Q: The target is the hydrogenase maturation factor HypA from an unclassified Nitrospinota bacterium: MHELSIVQNILEIAESEARKNNAAKIIKVWLKIGEMSGVVADSITFCFEALKSNTIARDAELLIDHVPLTGRCKNCGNNFQISNYIFKCNTCNNTDIEIISGRELFVDELEVE

The starting design is a 92-residue minibinder: MRRLRVGFPWYLELRQVSEEEAERVAEEMIEMARRGEGDLFYYKDKDGNEILELEFREKDEDGNESLIIINLVLNSEGEFFVVYMKMPLILQ

The predicted pose of the binder on its target:
């Protein structure tokens, strides 16, 4: 399950950045999750709560910004939300689609003390 | 309290592949797992898409480690996609 591996990575990144900035404690973690990753936010939250206890993020709140997968049809210029891995324009049915958003997957910001 | 901007340099790519290429990708993922080079998972997501997933770590030329996740996806219309995710483990 990749959510567990992703959260382990998130916590490693967050602790590394906090320590580089001489912080003793992480209070908040802002995570940006694009729909293209296939990452389930509830699973991320569950894993974060399970893994944070032995870290300087043990009292941290996880805040998730969900970014929808959107595309632009190169044939007709229509912008639309892509769902279920179906890359087809909802207006003209063309499959030449440019991805505009939804590729995001990173730790955005930390609040520390 | 302080707010720290992180914003990691990471990489996420999706491409549609033919059934023939999907078979080759699946074979390679399975072989990597058989050699102990990664962890392989199979599941269906909430929308019924079938996912074969390989997770592994790699080092680049400079010794920087990243977590790599490769998903081979079969959607409800019978189309195949490869999603490649690369996440650095430590900021430089």
């Amino acid at each position: 399950m990749h959510e567990l591996s992703i959260v382990q990575n998130i916590l490693e990144i967050a602790e590394s950045e906090a320590r580089k900035n001489n912080a003793a404690k992480i209070i908040k973690v802002w995570l940006k999750i694009g729909e293209m990753s296939g990452v389930v936010a509830d699973s991320i939250t569950f894993c974060f709560e399970a893994l944070k206890s032995n870290t300087i993020a043990r009292d941290a709140e996880l805040l998730i910004d969900h970014v929808p997968l959107t595309g632009r049809c190169k044939n007709c210029g229509n912008n639309f939300q892509i769902s279920n891995y179906i890359f087809k324009c909802n207006t003209c049915n063309n499959t030449d689609i440019e991805i505009i958003s939804g590729r995001e997957l990173f730790v955005d910001e930390l609040e520390v003390e | 309290m302080r707010r720290l901007r992180v914003g990691f340099p990471w990489y996420l790519e999706l491409r549609q592949v033919s059934e023939e290429e999907a078979e080759r990708v699946a074979e390679e993922m399975i072989e990597m797992a058989r050699r102990g080079e990664g962890d392989l998972f199979y599941y269906k997501d909430k929308d019924g898409n079938e996912i074969l997933e390989l997770e592994f770590r790699e080092k680049d030329e400079d010794g920087n480690e990243s977590l790599i996740i490769i998903n081979l996806v079969l959607n409800s219309e019978g189309e195949f996609f490869v999603v490649y995710m690369k996440m650095p483990l430590i900021l430089q």

How does it sit?

A: The binder's first strand and the following loop pair, backbone to backbone, with the target's V107–V112 strand. Binder L12 and L14 lie against target M36, L14 also reaching Y85 and F87, while later strands cover the target's H2 and first helix. All structures and binding effects here are computed, not measured.

Q: What does the binder mutant M1N/L4M do?

A: Predicted binding is essentially unchanged. N1 adds a hydrogen bond to target E111, and M4 reaches target E17 and A18 while keeping its backbone bond to L110. The extra contacts bring no clear gain, so the parent sequence stays.

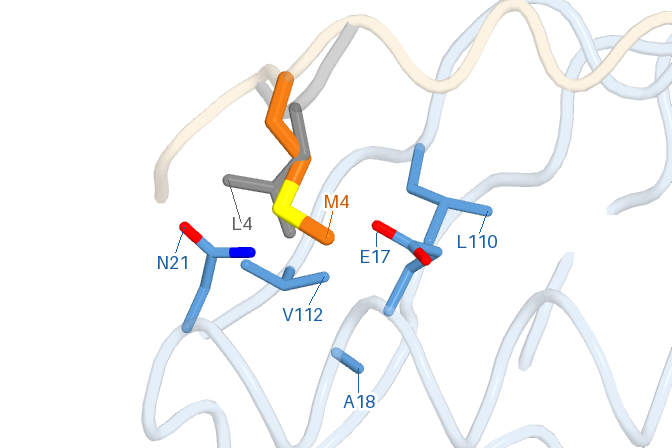
L4M with target E17, A18, N21, L110 and V112; the old side chain is gray, the new one orange and the target's residues blue. In every panel, a dashed line is a polar contact in that particular model; the description keeps to bonds found in a majority of the models.

Q: And F41W/V83A?

A: Predicted affinity is lower. The larger W41 leans more fully on target M1, but A83 loses valine's faint contact with target M36 and Y85, and binder N49 slips off Y85. Either mutation could be responsible.

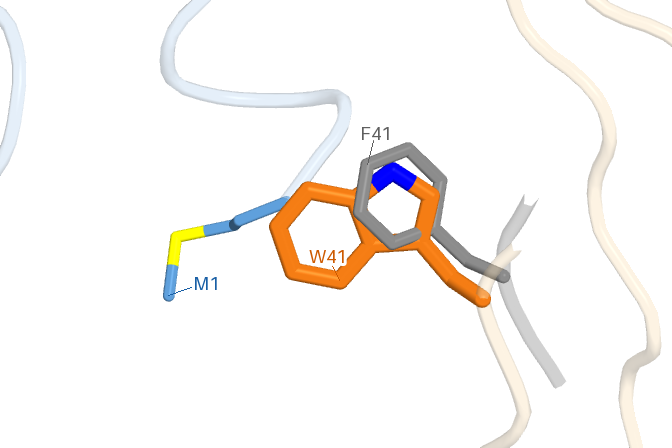
F41W beside target M1.

Q: What about L14K/L91D?

A: Predicted binding is sharply reduced, and the binder has no reliable placement. L14 sits among target M36, Y85 and F87, probably a poor place for a charge. Aspartate at 91 may also be repelled by target E17.

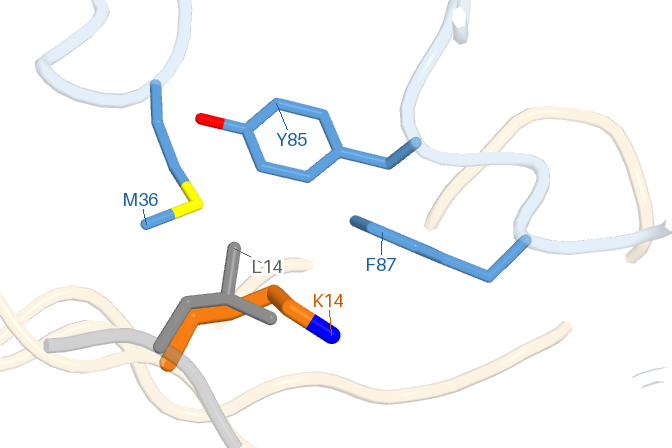
L14K with target M36, Y85 and F87.

Q: How does R5N/W10T fare?

A: Predicted affinity is about the same. N5 gives up the salt bridge to target E109. T10 loses target F106 but still touches L105 and hydrogen-bonds to its backbone, which may compensate. Neither mutation is kept.

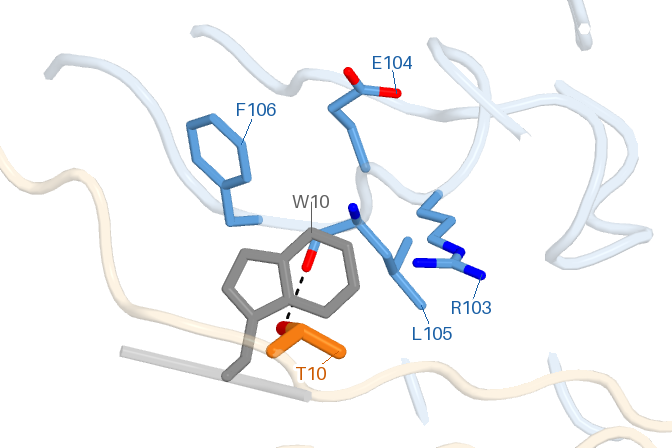
W10T with target R103, E104, L105 and F106.

Q: And R2Y/F41H?

A: Predicted binding holds steady, and the parent sequence remains. Y2 reproduces arginine's contacts with target N21 and V112, while H41, like phenylalanine, only grazes target M1.

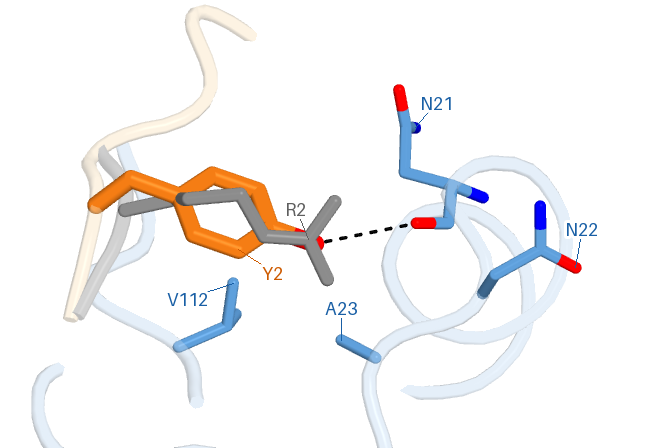
R2Y with target N21, N22, A23 and V112.

Q: What happens with E55K/R57F?

A: Predicted affinity is far lower, with no dependable docked arrangement. Binder E55 hydrogen-bonds to target S5 and the backbone of H2, and lysine cannot accept such bonds. That is a plausible cause, though R57, which has no lasting target contact, changes too.

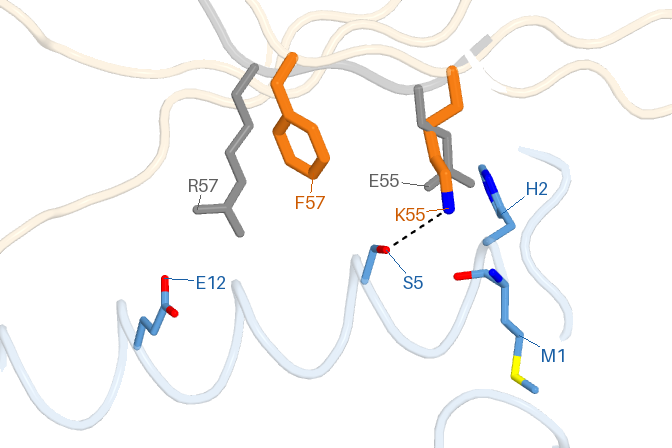
E55K/R57F with target M1, H2, S5 and E12.

Q: What about L4R/N75M?

A: Predicted binding is greatly reduced, and the complex becomes uncertain. Arginine puts a charge beside target V112, where leucine and methionine both fit. M75 cannot replace asparagine's hydrogen bond to the target's Y85 backbone. Either could be costly.

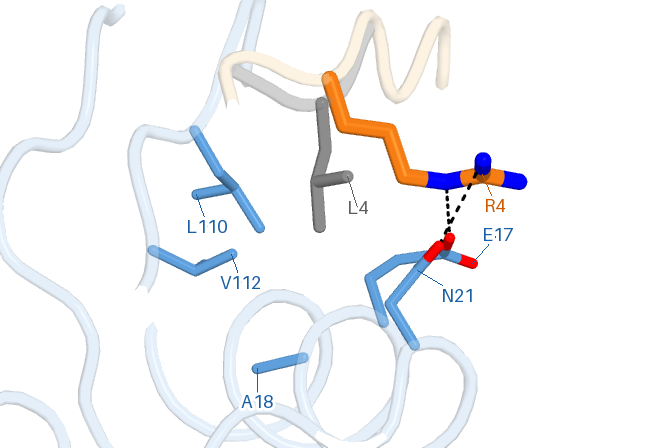
L4R with target E17, A18, N21, L110 and V112.

Q: And R3Y/N75D?

A: Predicted affinity is much lower, with no trustworthy binding position. Binder R3 rests on target W30 and pairs with E109, a salt bridge tyrosine cannot make. Aspartate lacks N75's hydrogen-bond donor, so the Y85 backbone bond may matter, although neither N75 replacement appears alone.

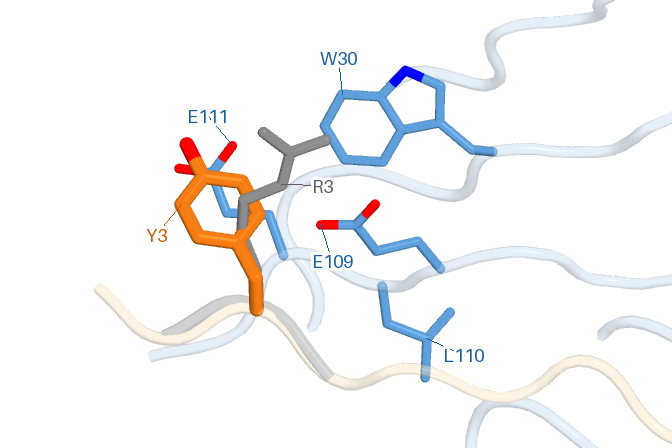
R3Y with target W30, E109, L110 and E111.

Q: What does L12E/E77D do?

A: Predicted binding is reduced. E12 forms a salt bridge with target R103 but abandons M36 and S37, and the shorter D77 scarcely reaches target I86 and K88. The new charge pair apparently cannot repay the lost contacts.

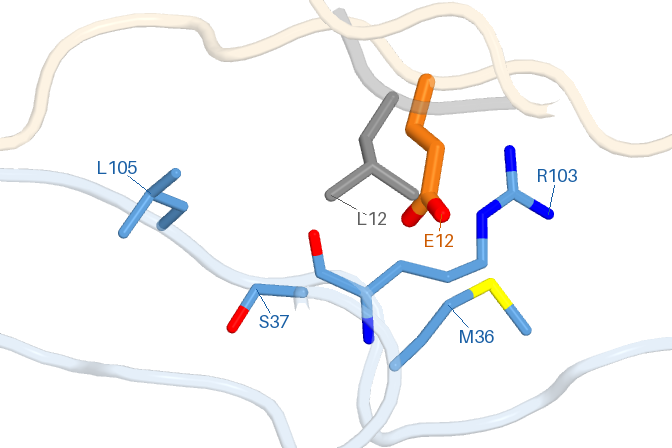
L12E with target M36, S37, R103 and L105.

Q: How about L12I/F41L?

A: Predicted binding is improved, and this becomes the parent sequence. I12 keeps target M36 and S37 and trades R103 for L105, while binder W10 gains target I10. L41 still only brushes target M1. The branched hydrophobe at 12 may fit better, but its effect is not isolated.

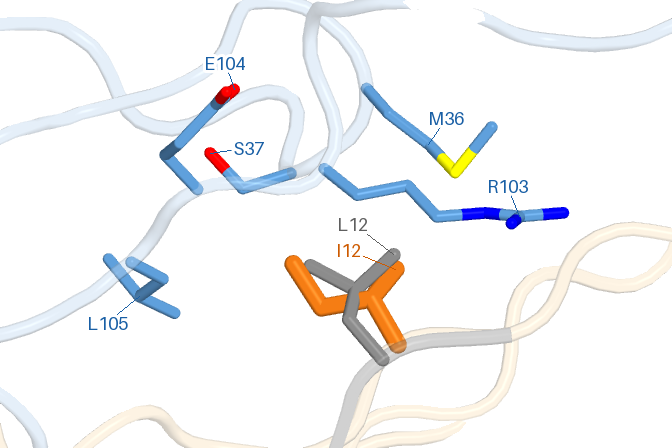
L12I with target M36, S37, R103, E104 and L105.

Q: And L89K/L91R?

A: Predicted affinity is higher, so both mutations carry forward. K89 stays against target N9 and adds a salt bridge to E12. R91 swaps leucine's contact with target I13 and E17 for a salt bridge to E17. Positive charge seems to suit this acidic helix face. Binder F8 also gains a backbone bond to target V107.

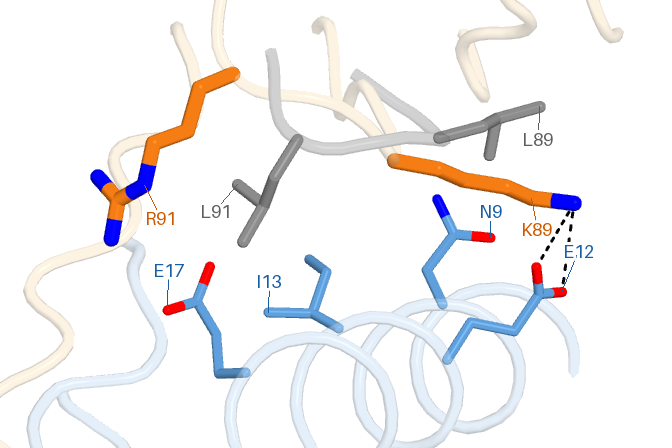
L89K/L91R with target N9, E12, I13 and E17.

Q: What about V6K/N49Y?

A: Predicted binding is heavily reduced. K6 pairs with target E17 but loses valine's contacts with V107, E109 and L110, and binder G7 and F8 lose their backbone bonds to that strand. Y49 touches target N84 as well as Y85. Disrupted strand pairing probably outweighs these gains.

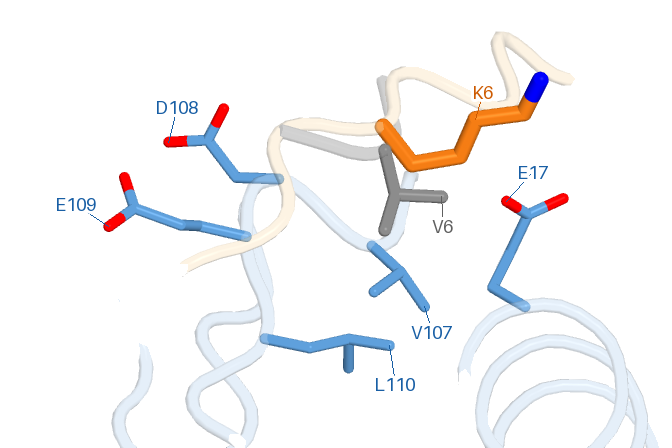
V6K with target E17, V107, D108, E109 and L110.

Q: How does G7R/E53S fare?

A: Predicted binding is improved, giving a new parent sequence. R7 keeps glycine's backbone bonds to target V107 and D108 and adds salt bridges to D108 and E109. The smaller S53 still hydrogen-bonds to target H2, which binder L41 now touches. The salt bridges are a likely contributor, though both mutations may help.

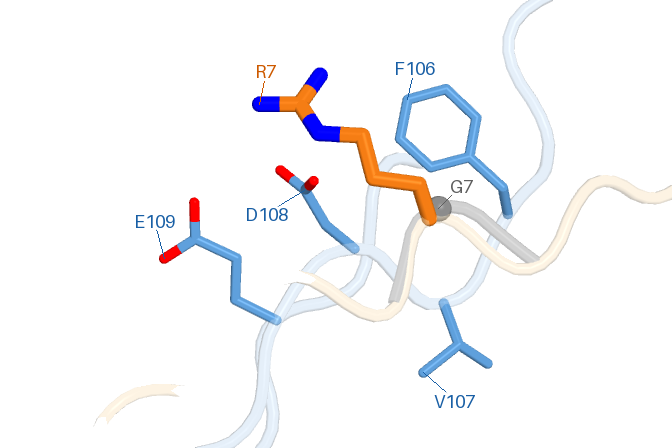
G7R with target F106, V107, D108 and E109.

Q: And R2V/M85H?

A: Predicted affinity is far lower. V2 retains the backbone bond to target V112 but loses the side-chain contact there and the hydrogen bond to N21, both of which arginine and tyrosine provide. H85 gains a hydrogen bond to the target's S37 backbone but leaves L105. Either loss could matter.

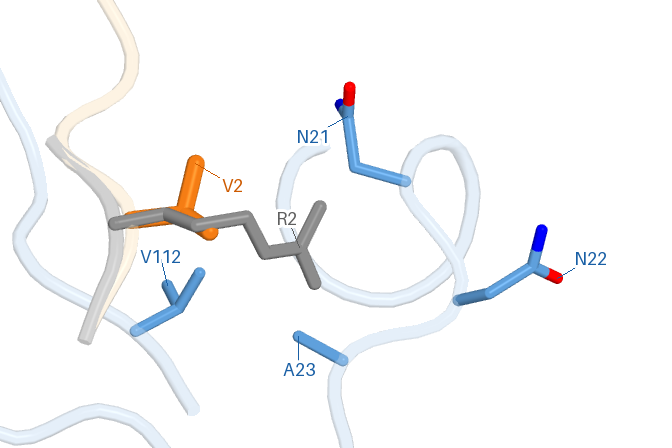
R2V with target N21, N22, A23 and V112.

Q: What does R7H/N49L do?

A: Predicted binding is strongly reduced. H7 holds no lasting target contact, losing backbone bonds as well as salt bridges, and binder F8 lets go of target I13 and V107. L49 keeps asparagine's contacts with target N84 and Y85, so the visible damage centers on the loop around 7.

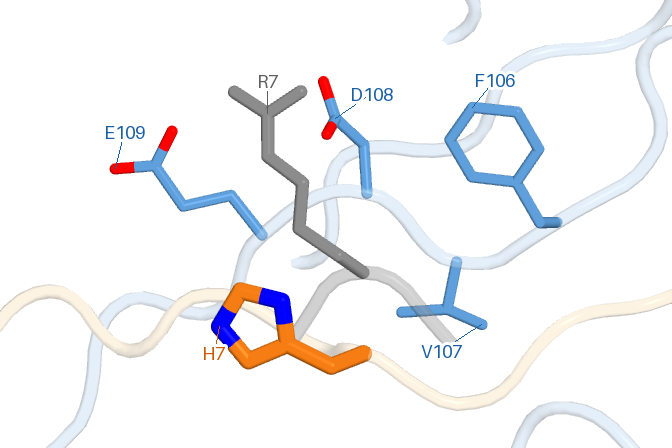
R7H with target F106, V107, D108 and E109.

Q: What about F8Y/K59V?

A: Predicted affinity is lower. Y8 still touches target I13, but its backbone bond to V107 goes, as do binder W10's bond to target L105 and R91's salt bridge to target E17. Position 59 makes no steady contact either way, so the added hydroxyl may be unsettling the loop.

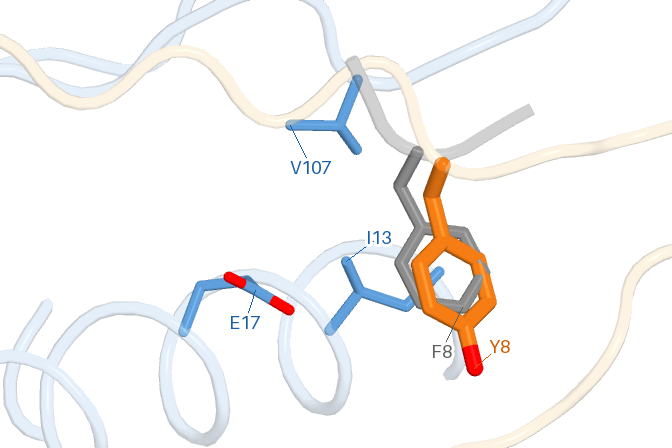
F8Y with target I13, E17 and V107.

Q: And E77V/M87L?

A: Predicted binding is reduced. V77 loses target I86. L87 keeps target I6 and gains L105, but the backbone hydrogen bond to target N9 shifts to binder P88. Binder R7 and F8 also lose backbone bonds to the target strand, which these local changes do not readily explain.

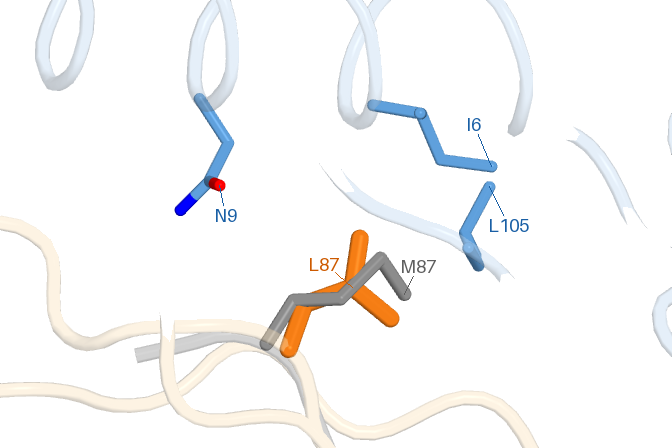
M87L with target I6, N9 and L105.

Q: How about R7Y/S53E?

A: Predicted affinity is much lower. Y7 only skims target V107, without arginine's backbone bonds or salt bridges. E53 restores a residue and target H2 contacts that earlier parent sequences carry, so tyrosine is the likelier cause. Glycine supports the strand pairing without a charge, suggesting that rings fit poorly here.

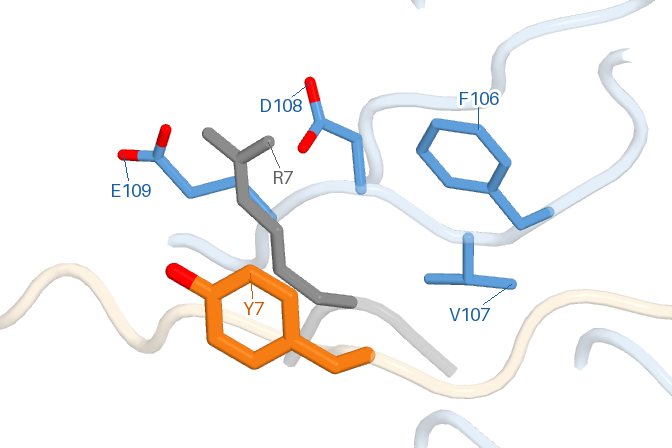
R7Y with target F106, V107, D108 and E109.

Q: Which design is best overall?

A: The one carrying G7R/L12I/F41L/E53S/L89K/L91R. Its predicted binding is greatly improved over the start, and its modelled interface is confident.

Its sequence is: MRRLRVRFPWYIELRQVSEEEAERVAEEMIEMARRGEGDLLYYKDKDGNEILSLEFREKDEDGNESLIIINLVLNSEGEFFVVYMKMPKIRQ

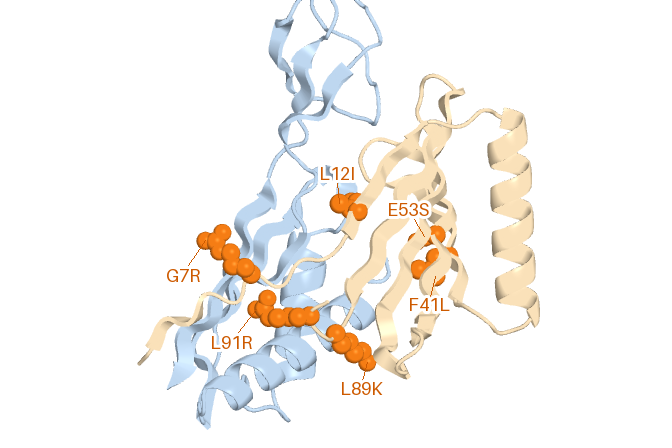
The final complex, with the target pale blue, the binder pale orange and side chains that differ from the start as orange spheres.

Q: What does this target want from a binder?

A: The predictions favor intact backbone pairing between binder positions 2–10 and target L105–V112. Along that stretch they favor arginine or tyrosine at 2, leucine or methionine at 4, valine at 6 and phenylalanine at 8. Positions 1, 5 and 10 look more tolerant.

They also favor positive side chains facing the target's acidic residues: binder R3 and R7 toward E109, R7 also toward D108, K89 toward E12 and R91 toward E17. Hydrophobic binder residues suit the patch around target M36, with isoleucine at 12 and leucine at 14. The polar contacts worth preserving are binder S53 and E55 with target H2, E55 with target S5, and N75 with the target's Y85 backbone.

Predicted binding argues against charges at binder 4, 6, 12 and 14, rings at 7, lysine at 55, an acid at 91 and replacing N75. A new salt bridge appears not to pay when it displaces hydrophobic contact and loosens the neighboring interface. Because the mutations come in pairs, each single-position preference remains an inference.